A binder for this site on ferritin faced a mixed surface of helices and loop, where aromatic and aliphatic side chains lie among glutamates and other polar groups. Covering nonpolar surface is generally favorable, but stripping water from a neighboring charge carries a cost.

Target sequence: MLNDKITEMLNNQINKEFFSWYLYLDISNYYANKNLDGFANWFSIQAQEEYAHAQLFLKYLLNNGEKVKLLPIAAPESSFLDFKTPLSAAFEHELFITASINEIYAEAYAQKDFKTMQFLDWFVKEQGEEEKNVDDLCKRFDLFGTDPRGLYLLDNELASRVYTAPSLVI

Starting binder, a 116-residue nanobody (VHH): QLQLVESGGGLVQAGGSLRLSCTASSSVYATGWFRQGPGKEREFVAYIRFSGINIYYADSVKGRFTISRDNAKNTLYLQMNSLKSEDTAVYYCAAKEGPTKDWGVWGKGTRVTVSS

Co-folded model of the target and the binder:
Amino acid sequence: MLNDKITEMLNNQINKEFFSWYLYLDISNYYANKNLDGFANWFSIQAQEEYAHAQLFLKYLLNNGEKVKLLPIAAPESSFLDFKTPLSAAFEHELFITASINEIYAEAYAQKDFKTMQFLDWFVKEQGEEEKNVDDLCKRFDLFGTDPRGLYLLDNELASRVYTAPSLVI
Amino acid sequence: QLQLVESGGGLVQAGGSLRLSCTASSSVYATGWFRQGPGKEREFVAYIRFSGINIYYADSVKGRFTISRDNAKNTLYLQMNSLKSEDTAVYYCAAKEGPTKDWGVWGKGTRVTVSS
């Protein structure tokens, strides 16, 4: 059994992880429509990872005998003005998700909920990697993506990403 | 639930300055200021995303107003300089909990009156 505030925060996090899936699906579709199939692939894979993250939070709640409360998933912003804007949105979204996870971690610490802290440790590390990956993509776009040949080569690099399921077993 | 609380409103002379604050109960993806003058519709003033880099202003306030945020305190600021009588309004803080199309959460507002 978990504290009621922790349960509420975890349910809200499920919604945020599903929104992340929906957001990255929208970004993937934007790039596909622009014939940047590598960018589309990269974000399609990221969407799959976010869906898996939502499922991990779901499973954690169920394993602790708590009810899952699914909330409406908001529509993502769909007005991208250029090829860089979706990258900036993704980076800022990842910073926000990190803050959200850290807030749950801080509450778990205040409640002496050590098992929830242990569960979240995986996500704390995962968010560091996700922030870095999108930040690097933003920076590489600034260096190479404003030139058509550089954009083509960057797109080819992104096409090689493949999905790997989360290593966290619960 | 996410809550937004504005503060810093008051009476100020034309040409003066005022700083508004908006404190959120949890982290937010994006925050902005809107205002509603007497007998007018609510209008956009300024908007800032979580990183602090992506900033947008309404044309009527560009160069006079500065939006900023302090993520450690979950607090949004609006520095209003060179105030004009047409800036008189109730100023509302609004937030998005992700890169969403609509503003989902609103504060109750703080009143700014600019006297001549």
């Amino acid at each position: 059994m978990l504290n009621d505030k922790i349960t509420e925060m975890l349910n809200n996090q499920i919604n945020k992880e599903f929104f992340s899936w929906y957001l990255y699906l929208d970004i993937s579709n934007y790039y596909a429509n622009k014939n940047l199939d590598g960018f589309a692939n990269w974000f399609s894979i990221q969407a799959q990872e976010e869906y898996a993250h939502a499922q991990l939070f779901l499973k954690y709640l169920l394993n602790n005998g708590e009810k899952v409360k699914l909330l409406p998933i908001a529509a993502p912003e769909s007005s991208f003005l250029d090829f860089k804007t979706p990258l900036s949105a993704a980076f800022e979204h990842e910073l926000f998700i990190t803050a959200s996870i850290n807030e749950i971690y801080a509450e778990a610490y205040a409640q002496k909920d050590f098992k929830t802290m242990q569960f979240l440790d995986w996500f704390v590390k995962e968010q560091g990697e996700e922030e870095k990956n999108v930040d690097d993509l933003c920076k590489r776009f600034d260096l190479f993506g404003t030139d058509p040949r550089g954009l083509y080569l960057l797109d080819n690099e992104l096409a090689s990403r493949v999905y790997t399921a989360p290593s966290l077993v619960i | 639930q996410l809550q937004l609380v504005e503060s810093g409103g008051g009476l100020v002379q034309a040409g003066g300055s005022l700083r508004l604050s908006c404190t959120a109960s949890s982290s937010v993806y994006a925050t902005g200021w809107f205002r509603q003058g007497p007998g007018k519709e609510r209008e956009f003033v300024a908007y800032i995303r979580f990183s602090g880099i992506n900033i947008y202003y309404a044309d009527s306030v560009k160069g006079r107003f500065t939006i900023s945020r302090d993520n450690a305190k979950n607090t949004l600021y609006l520095q209003m300089n060179s105030l004009k009588s047409e800036d008189t309004a109730v100023y509302y803080c609004a937030a998005k909990e992700g890169p969403t199309k609509d503003w989902g959460v609103w504060g109750k507002g703080t009143r700014v009156t600019v006297s001549s």

All structures and binding effects described here were computed, and none was measured. Residues are numbered sequentially along each chain, not by an antibody scheme. Each mutant was made from the best design so far, called the parent, and ranked against it.

## Mutant 1: R49Y

R49Y exchanged a positively charged binder residue for an aromatic one. The starting design could not be placed reliably on ferritin, so the contacts of R49 were unknown. The predicted change in binding was a decrease. The mutant's placement was also uncertain, leaving no structural explanation, and the parent was kept.

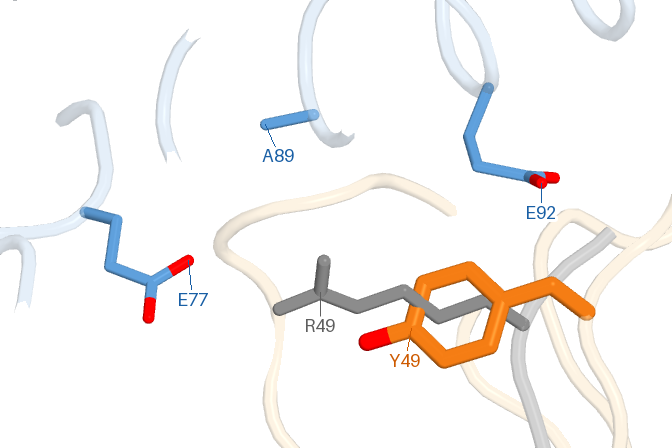
R49Y, with the old side chain in gray, the new one in orange, and target residues E77, A89 and E92 in blue. These views use one predicted model apiece and draw its polar contacts as dashes; the text follows the consensus of the predictions, so the two can differ.

## Mutant 2: S51Y

S51Y put a bulky ring in place of a small binder serine whose partners were likewise unknown. With this replacement, modelled binding appeared diminished. No dependable binding geometry emerged to show whether size was the cause, and S51 stayed.

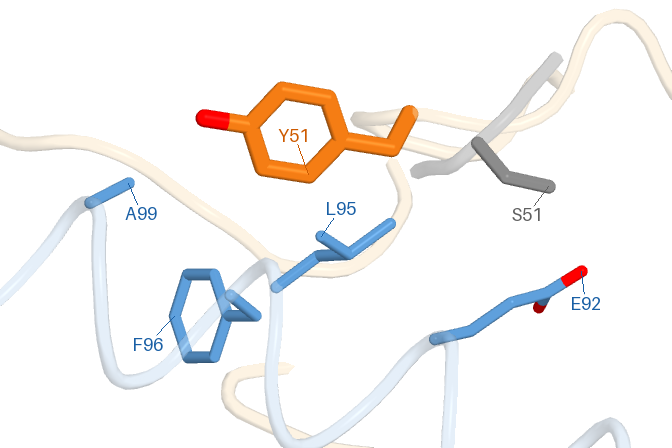
S51Y with target residues E92, L95, F96 and A99.

## Mutant 3: V28D

V28D introduced a negative charge into the binder's first hypervariable loop, at a valine with no assignable contacts. It appeared to impair predicted binding. The complex remained too uncertain to interpret, and the replacement was dropped.

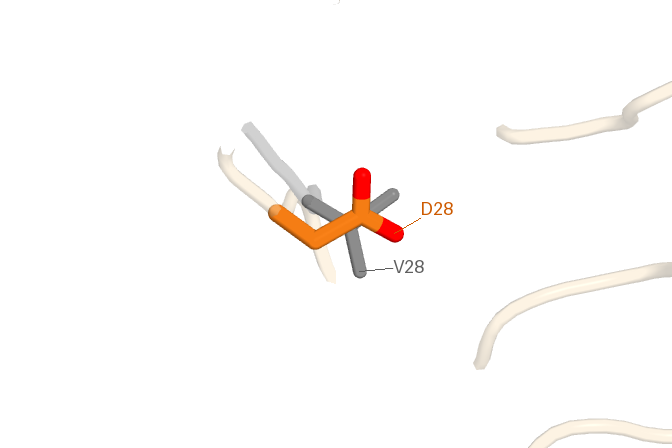
V28D, with the old binder laid onto the new pose and no target residue near enough to draw.

## Mutant 4: N54R

N54R replaced a neutral amide in the binder's second loop, again without known partners, with a long cation. The variant was expected to bind more weakly than the parent. Despite the glutamates at the site, the extra positive charge brought no well-defined complex, and N54 was retained.

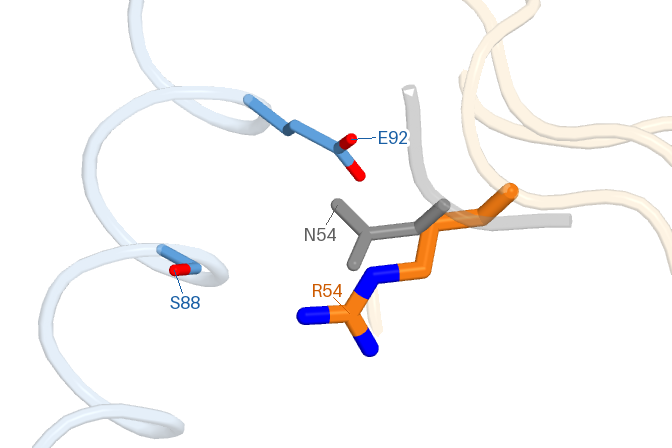
N54R with target residues S88 and E92.

## Mutant 5: F50Y

F50Y added a hydroxyl to a second-loop ring whose position against the target was unresolved. Relative to the parent, it made the nanobody a poorer predicted binder. There were no trustworthy contacts to explain this, and the starting design remained the parent.

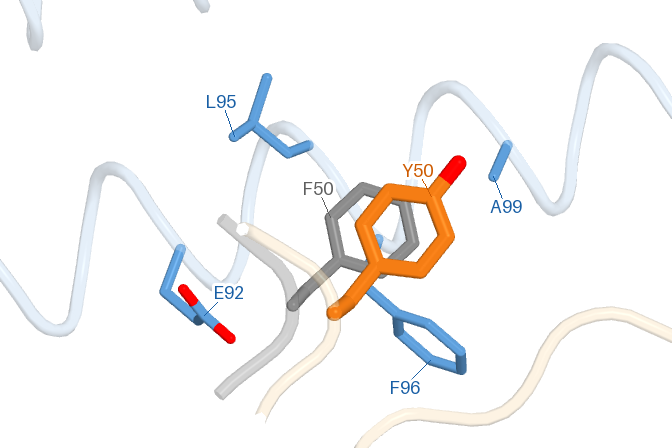
F50Y with target residues E92, L95, F96 and A99.

## Mutant 6: S27L

S27L swapped a first-loop serine, with no established contacts, for a larger nonpolar residue. The binder with S27L was predicted to outbind the parent. The complex now had a credible geometry, with binder L27 lying against target F96, A99 and E103 along one helix face. Leucine probably supplied a hydrophobic anchor that serine was too short and polar to provide. This mutant became the parent.

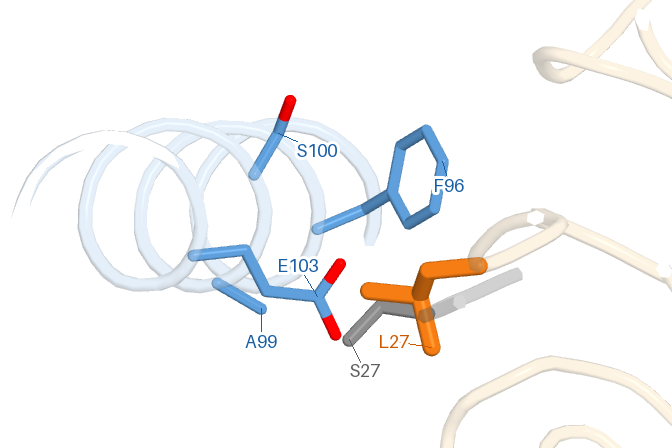
S27L with target residues F96, A99, S100 and E103.

## Mutant 7: F50D

F50D put a carboxylate in place of the binder ring that rested on target F96 and A99. The computed effect was a large decrease in binding. The nanobody no longer had a reliable placement, plausibly because a charge was costly to bury against this nonpolar patch. F50 was kept.

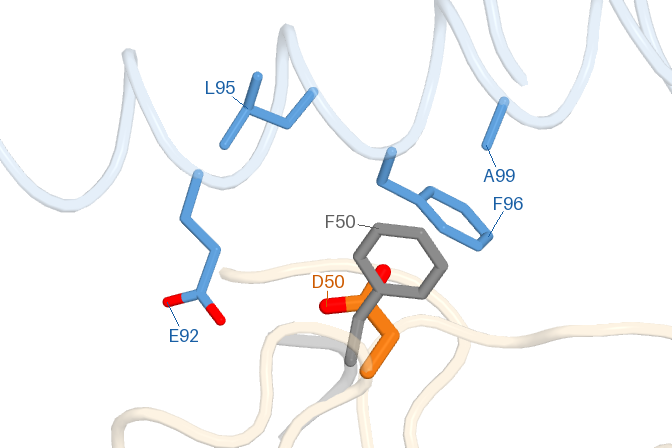
F50D laid onto the earlier design's pose, with target residues E92, L95, F96 and A99.

## Mutant 8: E97M

E97M removed a charge from the binder's third loop, where the glutamate only grazed target F96. In its presence, predicted binding appeared essentially unaffected. Methionine made only glancing contact with target K16 and F96, suggesting that the position was too peripheral for either side chain to matter much. It was not carried forward.

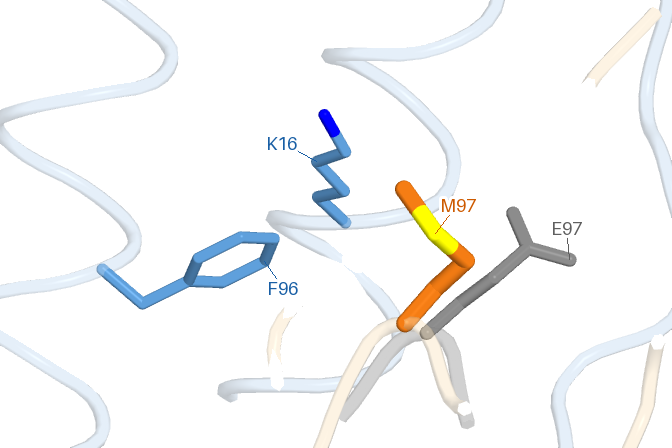
E97M with target residues K16 and F96.

## Mutant 9: F50Y

F50Y was made again, now in the L27 parent, where binder F50 contacted target F96 and A99. It appeared to impair modelled binding severely. The defined binding geometry was lost. A hydroxyl at the ring's tip may have lacked room or a hydrogen-bond partner, and the parent stood.

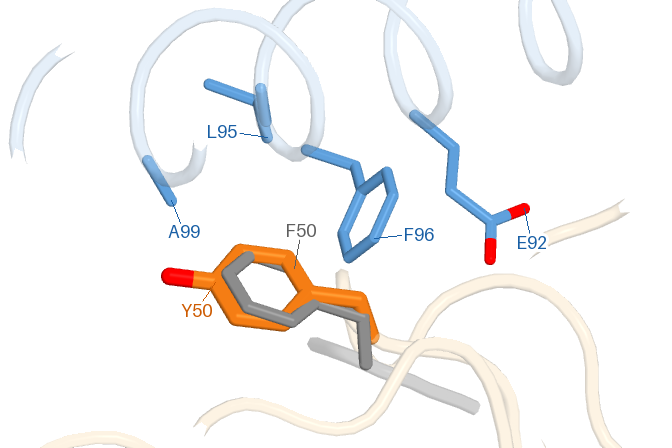
F50Y shown beside target residues E92, L95, F96 and A99.

## Mutant 10: P99Y

P99Y replaced a third-loop proline that sat against target F19, L23 and H93 and shared a backbone-to-backbone hydrogen bond with target E77. The variant was expected to bind more strongly than the parent. Binder Y99 kept that bond and the L23 contact, and its packing shifted from target F19 and H93 to E77, F80 and A89. Elsewhere, the backbone hydrogen bond between binder K101 and target A75 disappeared. The larger ring, reaching across target loop and helices, presumably more than repaid that loss. The parent became S27L/P99Y.

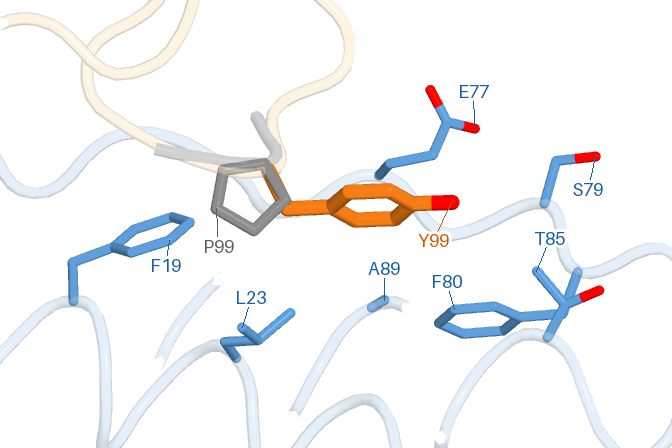
P99Y with target residues F19, L23, E77, S79, F80, T85 and A89.

## Mutant 11: V28M

V28M lengthened a binder side chain that just brushed target F96. Relative to the parent, it gave a roughly equivalent predicted binder. Methionine also merely skimmed F96, so its extra length apparently found little to cover. V28 stayed.

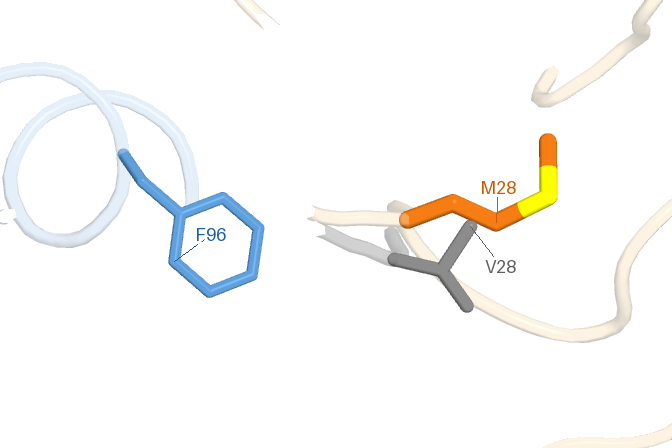
V28M with target residue F96.

## Mutant 12: F50T

F50T substituted a small, branched residue for the binder ring, which in this parent touched target L95, F96 and A99. The binder with F50T approximately matched the parent in computed binding. T50 retained only the F96 contact, while binder L27 gained one with target S100, perhaps in compensation. Threonine may have been tolerated because it had neither aspartate's charge nor tyrosine's length, although those were tested in earlier parents. F50 was retained.

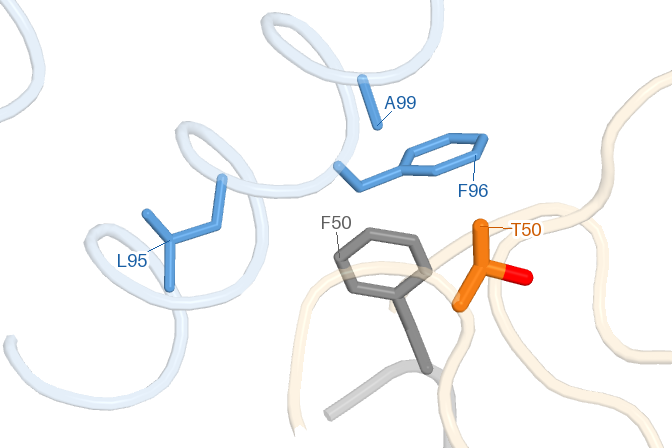
F50T with target residues L95, F96 and A99.

## Mutant 13: R49D

R49D reversed the charge of a binder residue that formed a salt bridge with target E92. The predicted change in binding was an increase. D49 lay against E92, bringing like charges close together, so the local contacts did not explain the gain. Binder L27 picked up packing against target E103, absent in the immediate parent, which hinted that the nanobody had settled differently. The shorter side chain may have allowed this where the bulky tyrosine tried earlier would not. R49D was carried forward.

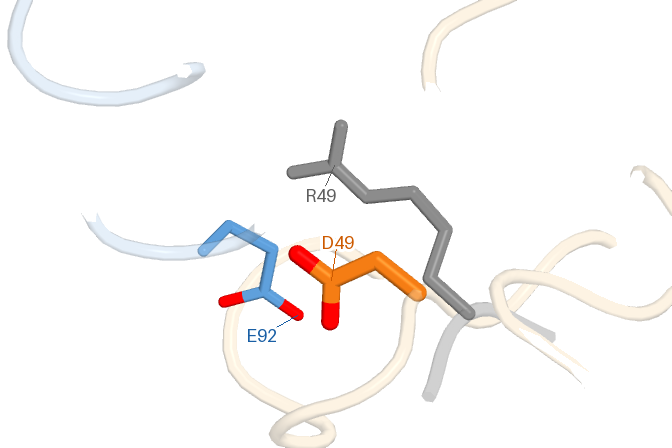
R49D with target residue E92.

## Mutant 14: Y29F

Y29F removed the hydroxyl from a first-loop tyrosine that lay against target E92 and F96. With this replacement, modelled binding appeared greatly diminished. F29 still touched F96 but no longer E92. The hydroxyl probably helped seat the ring at this boundary between polar and nonpolar surface, though no hydrogen bond had been identified. Y29 was kept.

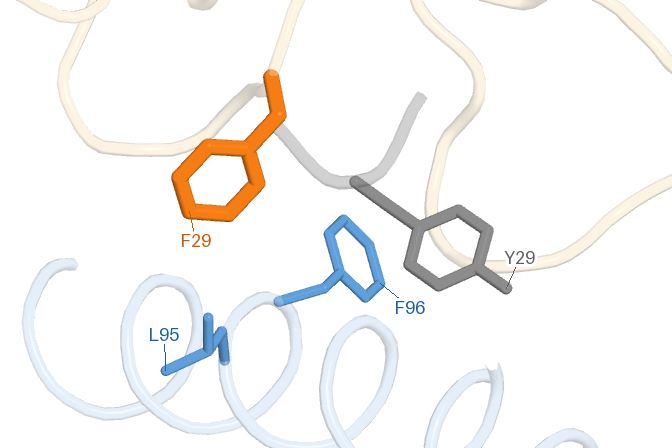
Y29F, with the old binder laid onto the new pose, beside target residues L95 and F96.

## Mutant 15: Y29I

Y29I exchanged the same tyrosine, with its contacts to target E92 and F96, for a branched aliphatic residue. It appeared to impair predicted binding sharply. The nanobody could no longer be positioned with confidence. Together with Y29F, this suggested that hydrophobicity alone was insufficient here, and the parent was unchanged.

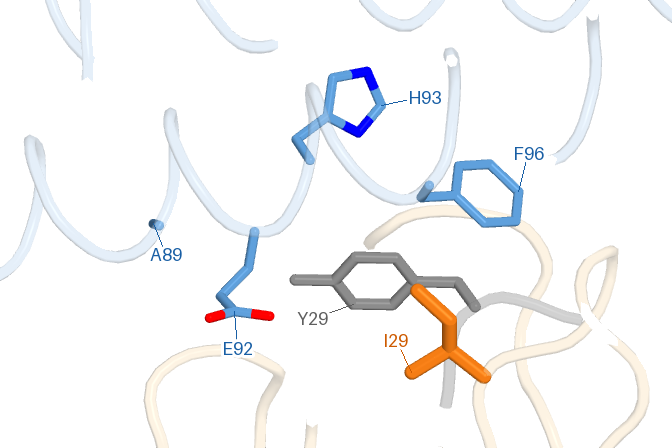
Y29I with target residues A89, E92, H93 and F96.

## The best design and what the site favored

The top-ranked design was S27L/R49D/P99Y. Its predicted binding was far better than that of the start, and its interface was modelled with moderate confidence.

Final sequence: QLQLVESGGGLVQAGGSLRLSCTASSLVYATGWFRQGPGKEREFVAYIDFSGINIYYADSVKGRFTISRDNAKNTLYLQMNSLKSEDTAVYYCAAKEGYTKDWGVWGKGTRVTVSS

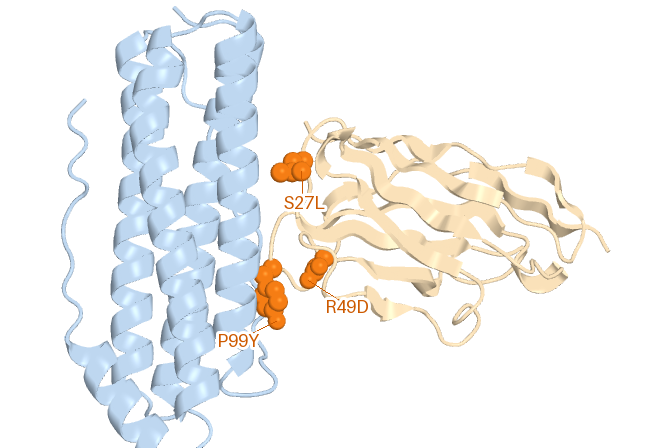
The whole final complex, with ferritin in pale blue, the binder in pale orange, and side chains that differ from the start as orange spheres.

The predictions favored covering the helix face around target F96, with a nonpolar leucine at binder position 27, tyrosine at 29, and phenylalanine or threonine at 50. Target E92 accepted hydrogen bonds from the backbone of binder F50 and from the backbone and side chain of S51, which argued for keeping that serine. At binder position 49, a short aspartate was preferred to arginine despite the lost salt bridge.

In the third loop, the predictions favored tyrosine at binder position 99, against target L23, E77, F80 and A89. Beside it, binder T100 rested on target F19 and A75, and binder K101 on target E77. Methionine at the peripheral binder positions 28 and 97 offered no computed benefit.

The clearest choices to avoid were aspartate or tyrosine at binder position 50 and phenylalanine or isoleucine at 29. R49Y, S51Y, V28D and N54R were also disfavored, though they were tested only in a design whose placement was uncertain.